Our target was dethiobiotin synthase from Enterobacterales: MLTRVFVTGTDTAVGKTVVSRALLQALSQNGRTAVGYKPVATESKETPDGLRNQDALILQASSSIEVDYQEVNPYPLAGDVIHACSDTLINYNKMTEGLQLLSTKADTVVVEGCGGWKVMMNDQRFYSDWVIQEQLPVIWWSELN

The starting design was a minibinder of 67 residues: EVSVAIVPALDDGGAIIFIMEAGPAAEKVEKKLKKIAEENPNLELISHEFELKGKKKALFLLTKKKQ

Predicted complex (target, then binder):
């Protein structure tokens, strides 16, 4: 049974989120519990509850079990670029712990990527390094026009 | 015309996922995937339709059954 999947691509974030939502809906309609996970998100907006990313909110709402925003998105970033030398330190162990927690709650975790496959997370690692470390099956989505 | 997503099987929980424009070509793909699921009792086919940029898309997930 598919337990975890990573959604990425070279096109806009809207396409990844629409595909991720479609997968969550398909799984739910077939009697499986499914949750979205967007561990790192750029272009997050200030709200009374803290930073919120629009794609992560869609994933939260599309999950077939109730999950907290922070369980869906532990790293909401306000900027449009992940900075390796910023005060924000992205911890791969925290991303893994969040994935494992959601895996205990649902049959399938749909993980949505941030940016492209080779987006820099810090001085030493790409997002793809984490995906490989966790051995996630990958959906590479691209809109061919 | 056709958007394709391929999921490599990295463990025993692997799956085959197709995403393409809905219509006659997608119906042909679905029939082939249904035959595969019929011939392999441990597999199931999940089909779903959605909209992206005003176009109707088909999603097919061929995966091992929930145990």
């Amino acid at each position: 049974m598919l337990t975890r999947v990573f959604v990425t691509g070279t096109d806009t974030a809207v396409g990844k989120t629409v595909v991720s939502r479609a997968l969550l809906q398909a799984l739910s309609q077939n009697g499986r519990t499914a949750v979205g996970y967007k561990p790192v998100a750029t272009e997050s907006k200030e709200t009374p509850d803290g930073l919120r990313n629009q794609d992560a909110l869609i994933l939260q709402a599309s999950s077939s079990i109730e999950v907290d925003y922070q369980e869906v998105n532990p790293y909401p970033l306000a900027g449009d670029v992940i900075h390796a030398c910023s005060d924000t330190l992205i911890n791969y162990n925290k991303m893994t712990e969040g994935l494992q927690l959601l895996s205990t709650k649902a049959d399938t975790v749909v993980v949505e990527g941030c940016g492209g496959w080779k987006v820099m997370m810090n001085d030493q690692r790409f997002y793809s390094d984490w995906v490989i470390q966790e051995q996630l099956p990958v959906i590479w989505w691209s809109e061919l026009n | 015309e056709v958007s394709v997503a391929i999921v490599p099987a990295l463990d025993d929980g692997g799956a085959i996922i197709f995403i393409m424009e809905a219509g006659p070509a997608a119906e042909k793909v679905e029939k082939k995937l249904k035959k595969i699921a019929e011939e392999n009792p441990n597999l199931e086919l999940i089909s779903h339709e959605f909209e992206l940029k005003g176009k109707k898309k088909a999603l097919f997930l061929l995966t091992k059954k929930k145990q």

At the site, the binder's third and fourth strands lay against a helical face of the target that included Val18, Ala22 and Ala26. Its first two strands reached target residues Leu2, Pro137, Ile139 and Trp141, and salt bridges formed with the target's Arg32, Asp107 and Glu143. Keep in mind that every structure and binding effect here was predicted by computation, and none was measured.

## Ala15 to Asn

We begin on the binder's second strand, with Ala15 to Asn. The alanine had rested against target Leu2. This variant scored about level with the start, which remained the current lead. Asparagine made the same contact and apparently added little.

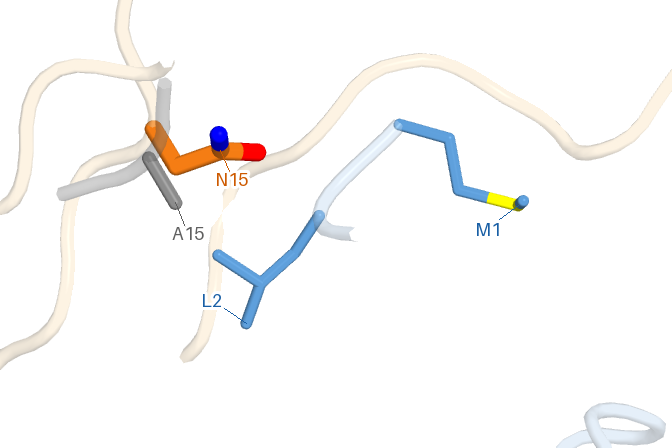
Ala15 to Asn beside target Met1 and Leu2, with the old side chain gray, the new one orange and target residues blue. These views use one predicted model apiece and draw its polar contacts as dashes; the discussion ignores those that don't recur across predictions.

## Ala15 to Asn, Leu52 to Tyr

Next, Ala15 to Asn was paired with Leu52 to Tyr, on the third strand, where leucine had touched target Val18 and Trp141. Again the result was roughly a tie, and neither was kept. Tyrosine additionally reached target Gly15 and Glu143, and asparagine hydrogen-bonded to the target's Leu2 backbone. But binder Ala5 and Val7 lost their contacts, perhaps cancelling the gains.

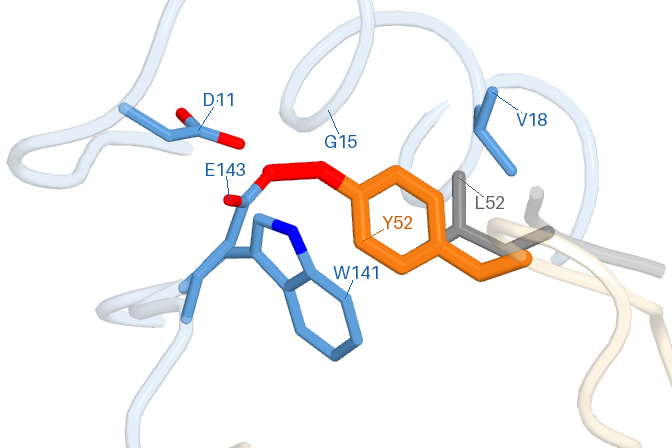
Leu52 to Tyr among target Gly15, Val18, Trp141 and Glu143.

## Ile46 to Gln

Ile46 to Gln changed a third-strand residue that sat against target Ala26 and Asn30. It scored below the current lead, and the binder could not be placed reliably. A flexible, polar amide was probably a poor replacement for a hydrophobic side chain over that alanine.

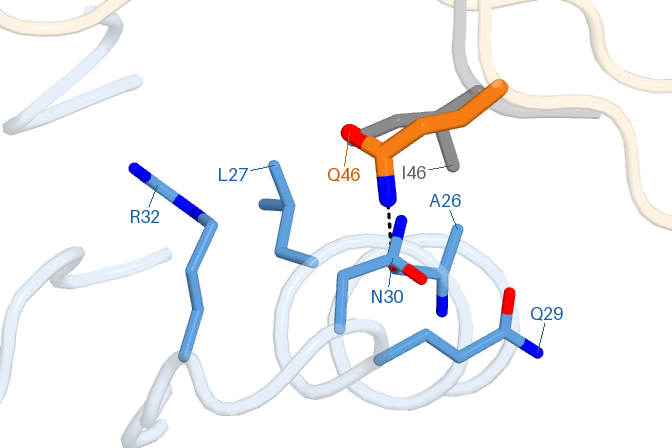
Ile46 to Gln near target Ala26, Leu27 and Asn30.

## Ile46 to Thr, Leu52 to Tyr

Ile46 to Thr and Leu52 to Tyr altered the third strand at both its target Ala26 end and its target Val18 end. The pair scored below the current lead, with no dependable pose. Since the tyrosine had been tolerated earlier, suspicion fell on the smaller, more polar threonine.

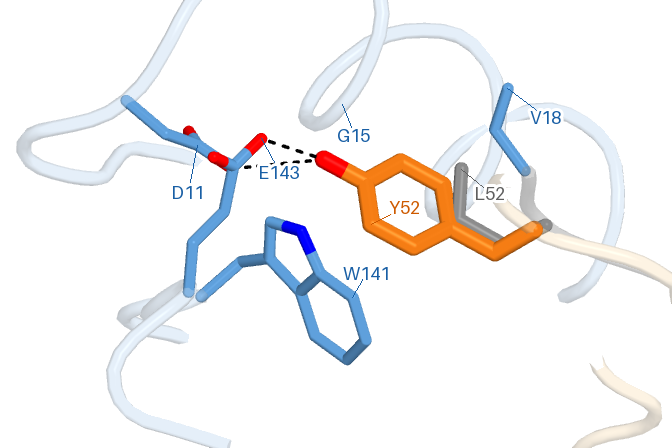
Leu52 to Tyr with target Val18, Trp141 and Glu143.

## Glu1 to Arg, Phe50 to Tyr

Glu1 to Arg changed a binder residue without a steady partner, while Phe50 to Tyr added a hydroxyl to the ring covering target Val18 and Ala22. This scored below the current lead and left the docking uncertain. Burying a hydroxyl on that nonpolar patch may have been costly, though the arginine could have contributed.

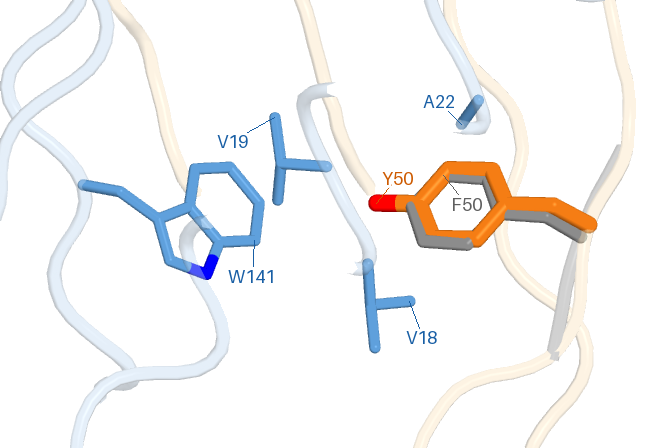
Phe50 to Tyr near target Val18, Val19 and Ala22.

## Lys56 to Glu

Lys56 to Glu reversed a charge on the fourth strand, where lysine had no lasting target contact. The variant scored about even with the current lead and was dropped. Glutamate found no partner either, so charge here seemed to matter little.

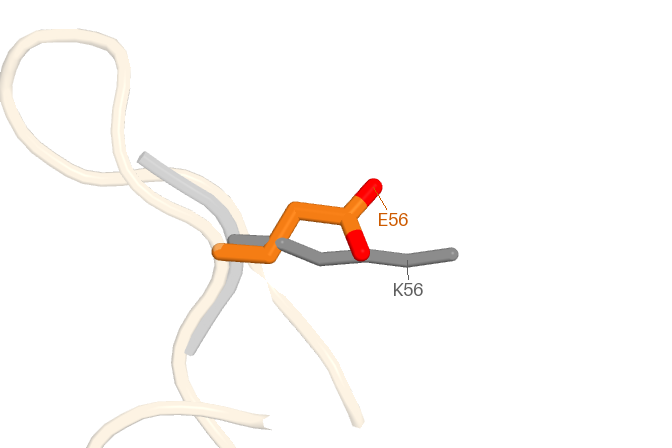
Lys56 to Glu, with no target residue close enough to draw.

## Glu51 to Met, Thr63 to Val

Now consider Glu51 to Met with Thr63 to Val. The glutamate had only grazed target Val18, whereas the threonine hydrogen-bonded to the backbone of target Leu2. Together they scored below the current lead, and no clear binding arrangement emerged. Valine resembles threonine in shape but lacks its hydroxyl, so losing that bond was a plausible cause, although it was not tested alone.

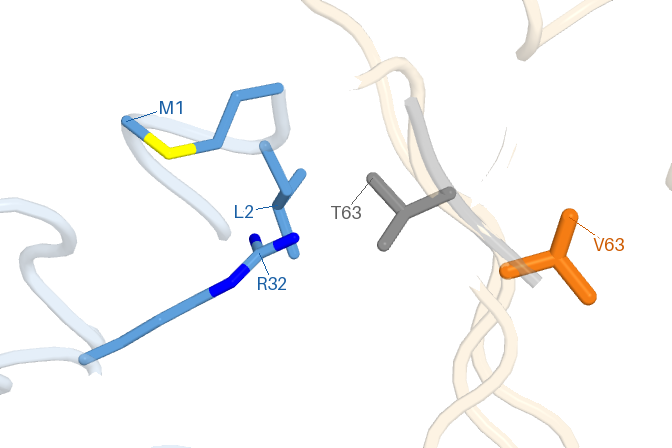
Thr63 to Val near target Met1, Leu2 and Arg32, with the variant laid onto the earlier design's pose.

## Val7 to Asn, Leu43 to Lys

Val7 to Asn replaced a first-strand residue touching target Pro137, and Leu43 to Lys replaced a third-strand residue with no regular target contact. This variant scored above the current lead and took its place. Neither new side chain held a steady contact with the target, so the contacts did not explain the gain.

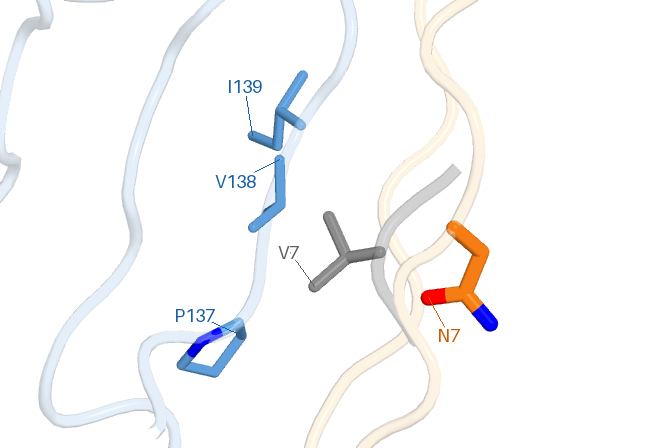
Val7 to Asn beside target Pro137, Val138 and Ile139.

## Glu1 to Tyr, Phe50 to Glu

Glu1 to Tyr came with Phe50 to Glu. In the current lead, binder Glu1 touched target Leu144, and the phenylalanine still covered target Val18 and Ala22. The variant scored far below that lead, without a trustworthy pose. The likeliest reason was the exchange of an aromatic ring for a charge against a hydrophobic surface.

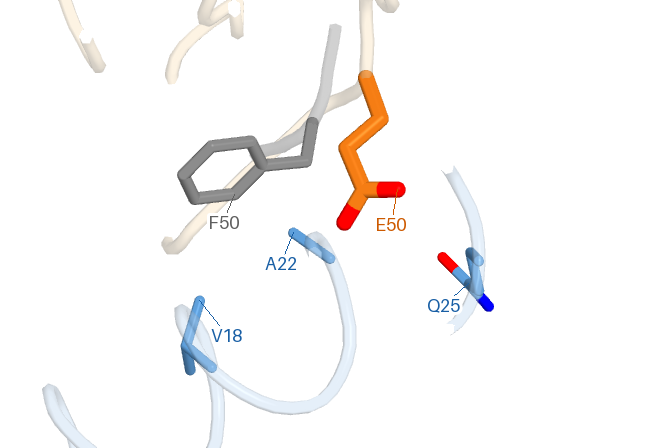
Phe50 to Glu facing target Val18, Ala22 and Gln25.

## Glu44 to Trp

Glu44 to Trp replaced the third strand's salt-bridge partner for target Arg32. It scored below the current lead. Tryptophan did lie against target Asn30 and Arg32, but that packing apparently could not repay the lost charge pair.

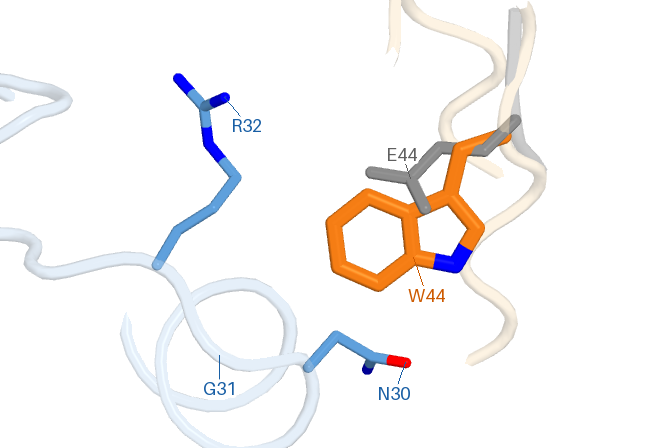
Glu44 to Trp beside target Asn30, Gly31 and Arg32.

## Leu59 to Asp, Lys66 to Leu

Leu59 to Asp changed a fourth-strand contact with target Ala22 and Leu23. Lys66 to Leu changed a tail residue that touched target Met1 and formed a salt bridge with target Asp107. The combination scored far below the current lead, and its placement was unresolved. Either burying an acid or removing the salt bridge could have done the damage.

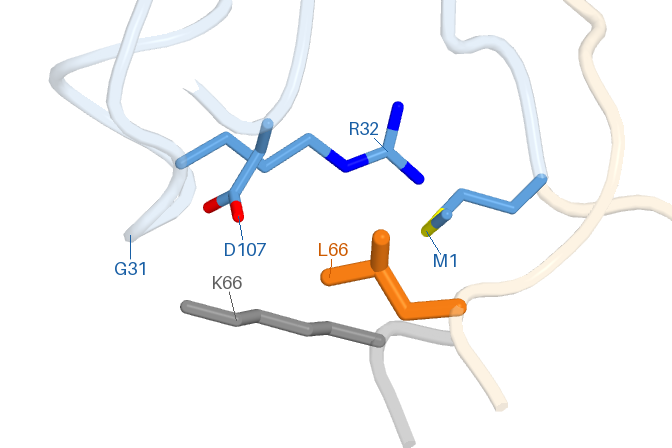
Lys66 to Leu near target Met1, Arg32 and Asp107.

## Pro8 to Ala, Ala15 to Asn

Here Pro8 to Ala joined Ala15 to Asn, at positions touching target Pro137 and Leu2, respectively. Scoring above the current lead, the pair was carried forward. The pose shifted: binder Ala8 met target Trp141, and binder Asn15 hydrogen-bonded to the target's Leu2 backbone. Binder Asn7 gained contact with Trp141 as binder Ser3 lost it, and also formed hydrogen bonds with target Ser142, including one between backbones. Removing proline may have freed the strand to pair this way, though Pro8 to Ala was never tried alone.

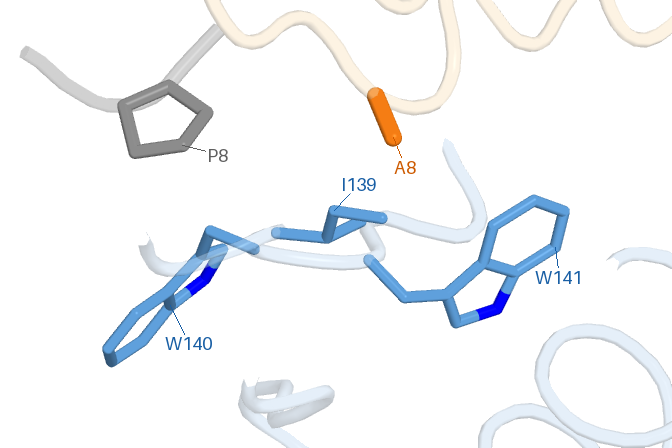
Pro8 to Ala near target Ile139, Trp140 and Trp141, with the old binder laid onto the new pose.

## Asn15 to Ala, His48 to Lys

Asn15 to Ala restored alanine beside target Leu2. His48 to Lys replaced a third-strand ring lying on target Ala22, Gln25 and Ala26 and hydrogen-bonding to Gln29. The variant scored below the current lead. Both positions kept their packing but lost their hydrogen bonds, and binder Lys66 lost one to the target's Gly31 backbone. Packing alone seemed insufficient.

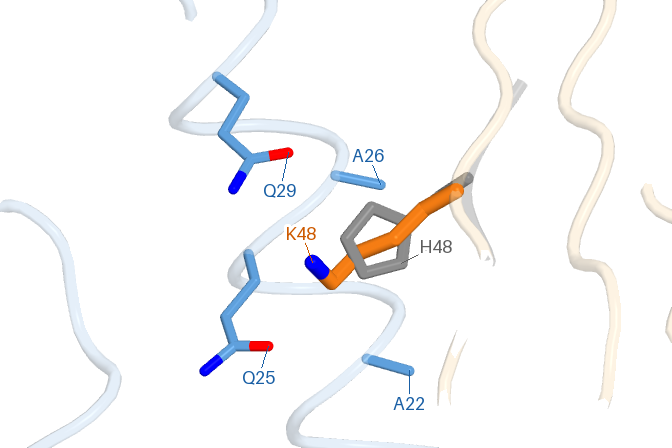
His48 to Lys against target Ala22, Gln25, Ala26 and Gln29.

## Ala9 to Gln, Asn15 to Ala

Ala9 to Gln, at a first-strand position with no steady target partner, accompanied Asn15 to Ala beside target Leu2. This scored far below the current lead. Glutamine only brushed target Pro137, and the binder shifted, bringing its Leu10 onto target Leu2. Position 15 lost its hydrogen bond, and binder Asn7 let go of target Trp141 and Ser142. Those losses probably mattered, but could not be assigned to one substitution.

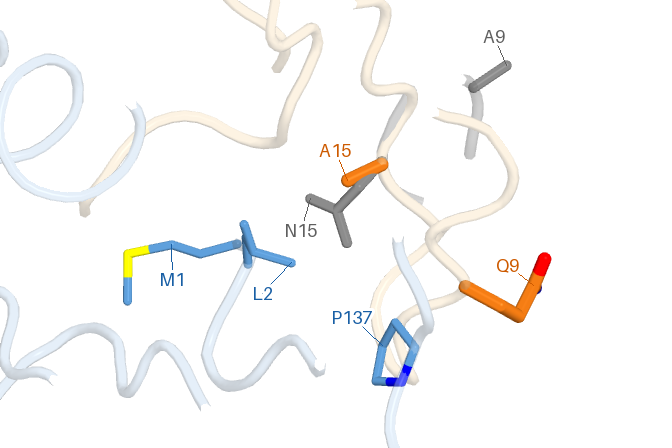
Asn15 to Ala and Ala9 to Gln with target Met1, Leu2 and Pro137.

## Val4 to Ser, Lys56 to Pro

Val4 to Ser, in the binder's opening loop, and Lys56 to Pro, on its fourth strand, replaced residues with no consistent target contact. The variant scored above the current lead and succeeded it. Serine just skimmed target Leu144 and proline had no steady partner, leaving the improvement unexplained by contacts.

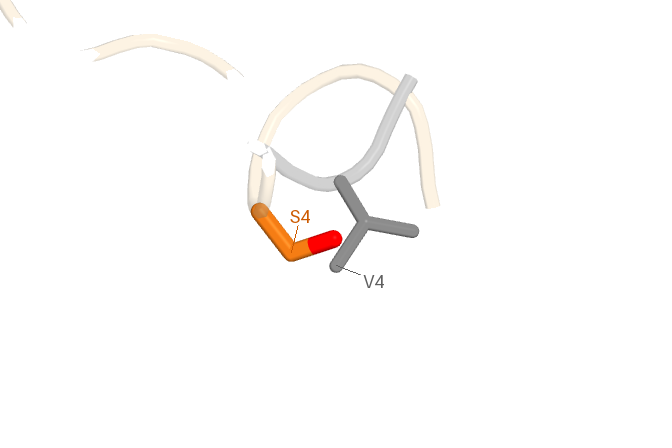
Val4 to Ser, with no target residue near enough to show.

## Ala9 to Leu, Ile19 to Met

Ala9 to Leu was combined with Ile19 to Met. The alanine had lacked a target partner, while the second-strand isoleucine touched target Trp141. They scored far below the current lead. Yet methionine reached target Val19, Ile139 and Trp141, and leucine grazed target Pro137 and Val138. The contacts gave no clear explanation, although both variants that enlarged position 9 fell sharply, hinting that it needed to stay small.

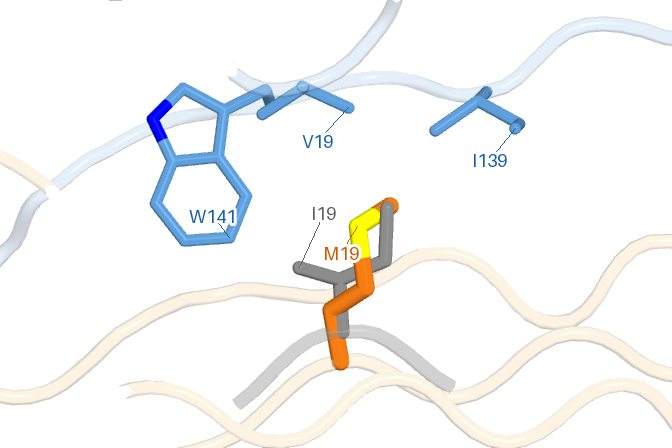
Ile19 to Met among target Val19, Ile139 and Trp141.

## Glu44 to Ile, Ile46 to Tyr

Glu44 to Ile and Ile46 to Tyr changed the residues that paired with target Arg32 and covered target Ala26 and Asn30. The result scored far below the current lead, with no reliable pose. Losing the charge while crowding the helix with a large ring was a plausible explanation, consistent with earlier losses at both positions.

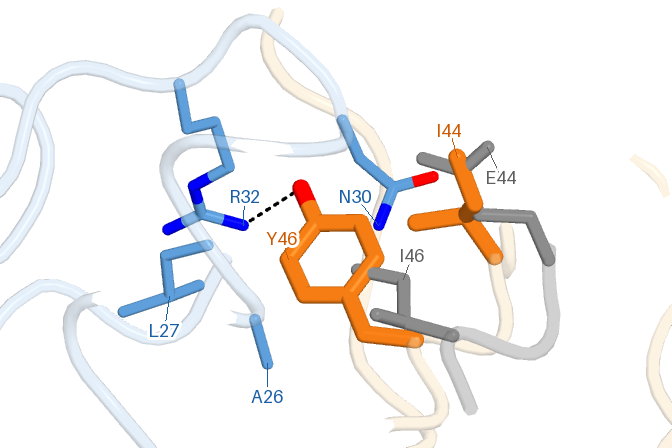
Ile46 to Tyr and Glu44 to Ile near target Ala26, Asn30 and Arg32.

## Ala5 to Ser

Ala5 to Ser added a hydroxyl in the binder's opening loop, where alanine no longer held its original contact with target Ile139. It scored above the current lead and was kept. Serine lightly touched target Leu144, and binder Asp12 gained contact with target Pro137, suggesting a subtle resettling of the first strand.

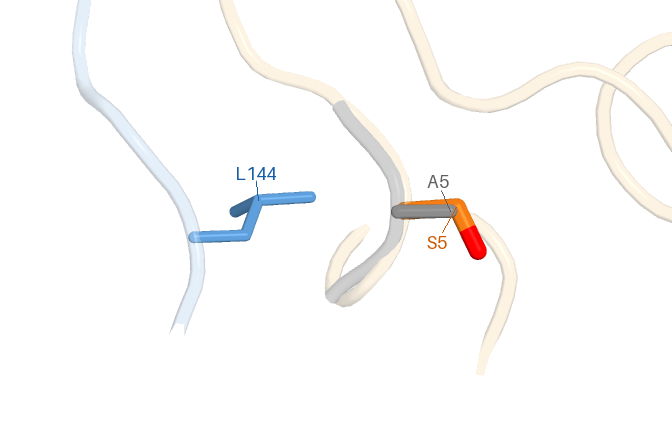
Ala5 to Ser beside target Leu144.

That variant was the best design overall: EVSSSINAALDDGGNIIFIMEAGPAAEKVEKKLKKIAEENPNKELISHEFELKGKPKALFLLTKKKQ

It carried Val4 to Ser, Ala5 to Ser, Val7 to Asn, Pro8 to Ala, Ala15 to Asn, Leu43 to Lys and Lys56 to Pro. It scored far above the start, and its interface was predicted with confidence.

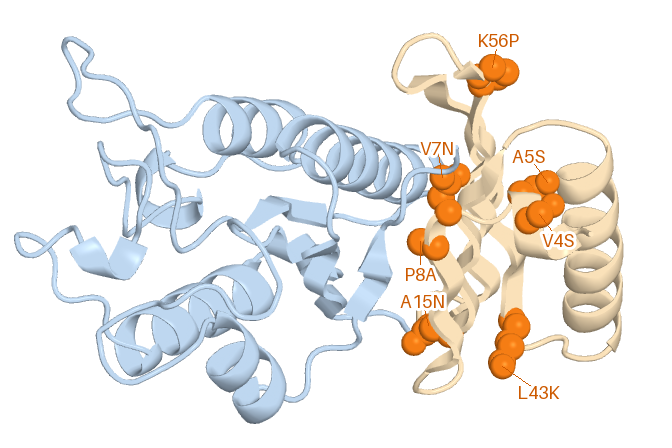
The final complex, with the target pale blue, the binder pale orange and side chains that differ from the start as orange spheres.

So what did this target want? Over its helical face, the predictions favored keeping the binder's hydrophobic Ile46, Phe50, Leu52 and Leu59, with His48 supplying both packing and hydrogen bonds. Around that core, they favored an acid at binder position 44 for target Arg32, and probably a base at 66 for target Asp107 and hydrogen-bonding side chains at 15 and 63 for the target's Leu2 backbone. Along the target's Ile139 to Ser142 stretch, the best design offered Ile17, Ile19, a small Ala8 and a backbone-pairing Asn7, with serines in the preceding loop.

The predictions argued against polar or charged replacements in the hydrophobic core, trading salt bridges or hydrogen bonds for packing alone, and extra bulk at binder positions 9 and 46. Those warnings were firmest for Glu44 and Ile46, where single substitutions isolated the effect.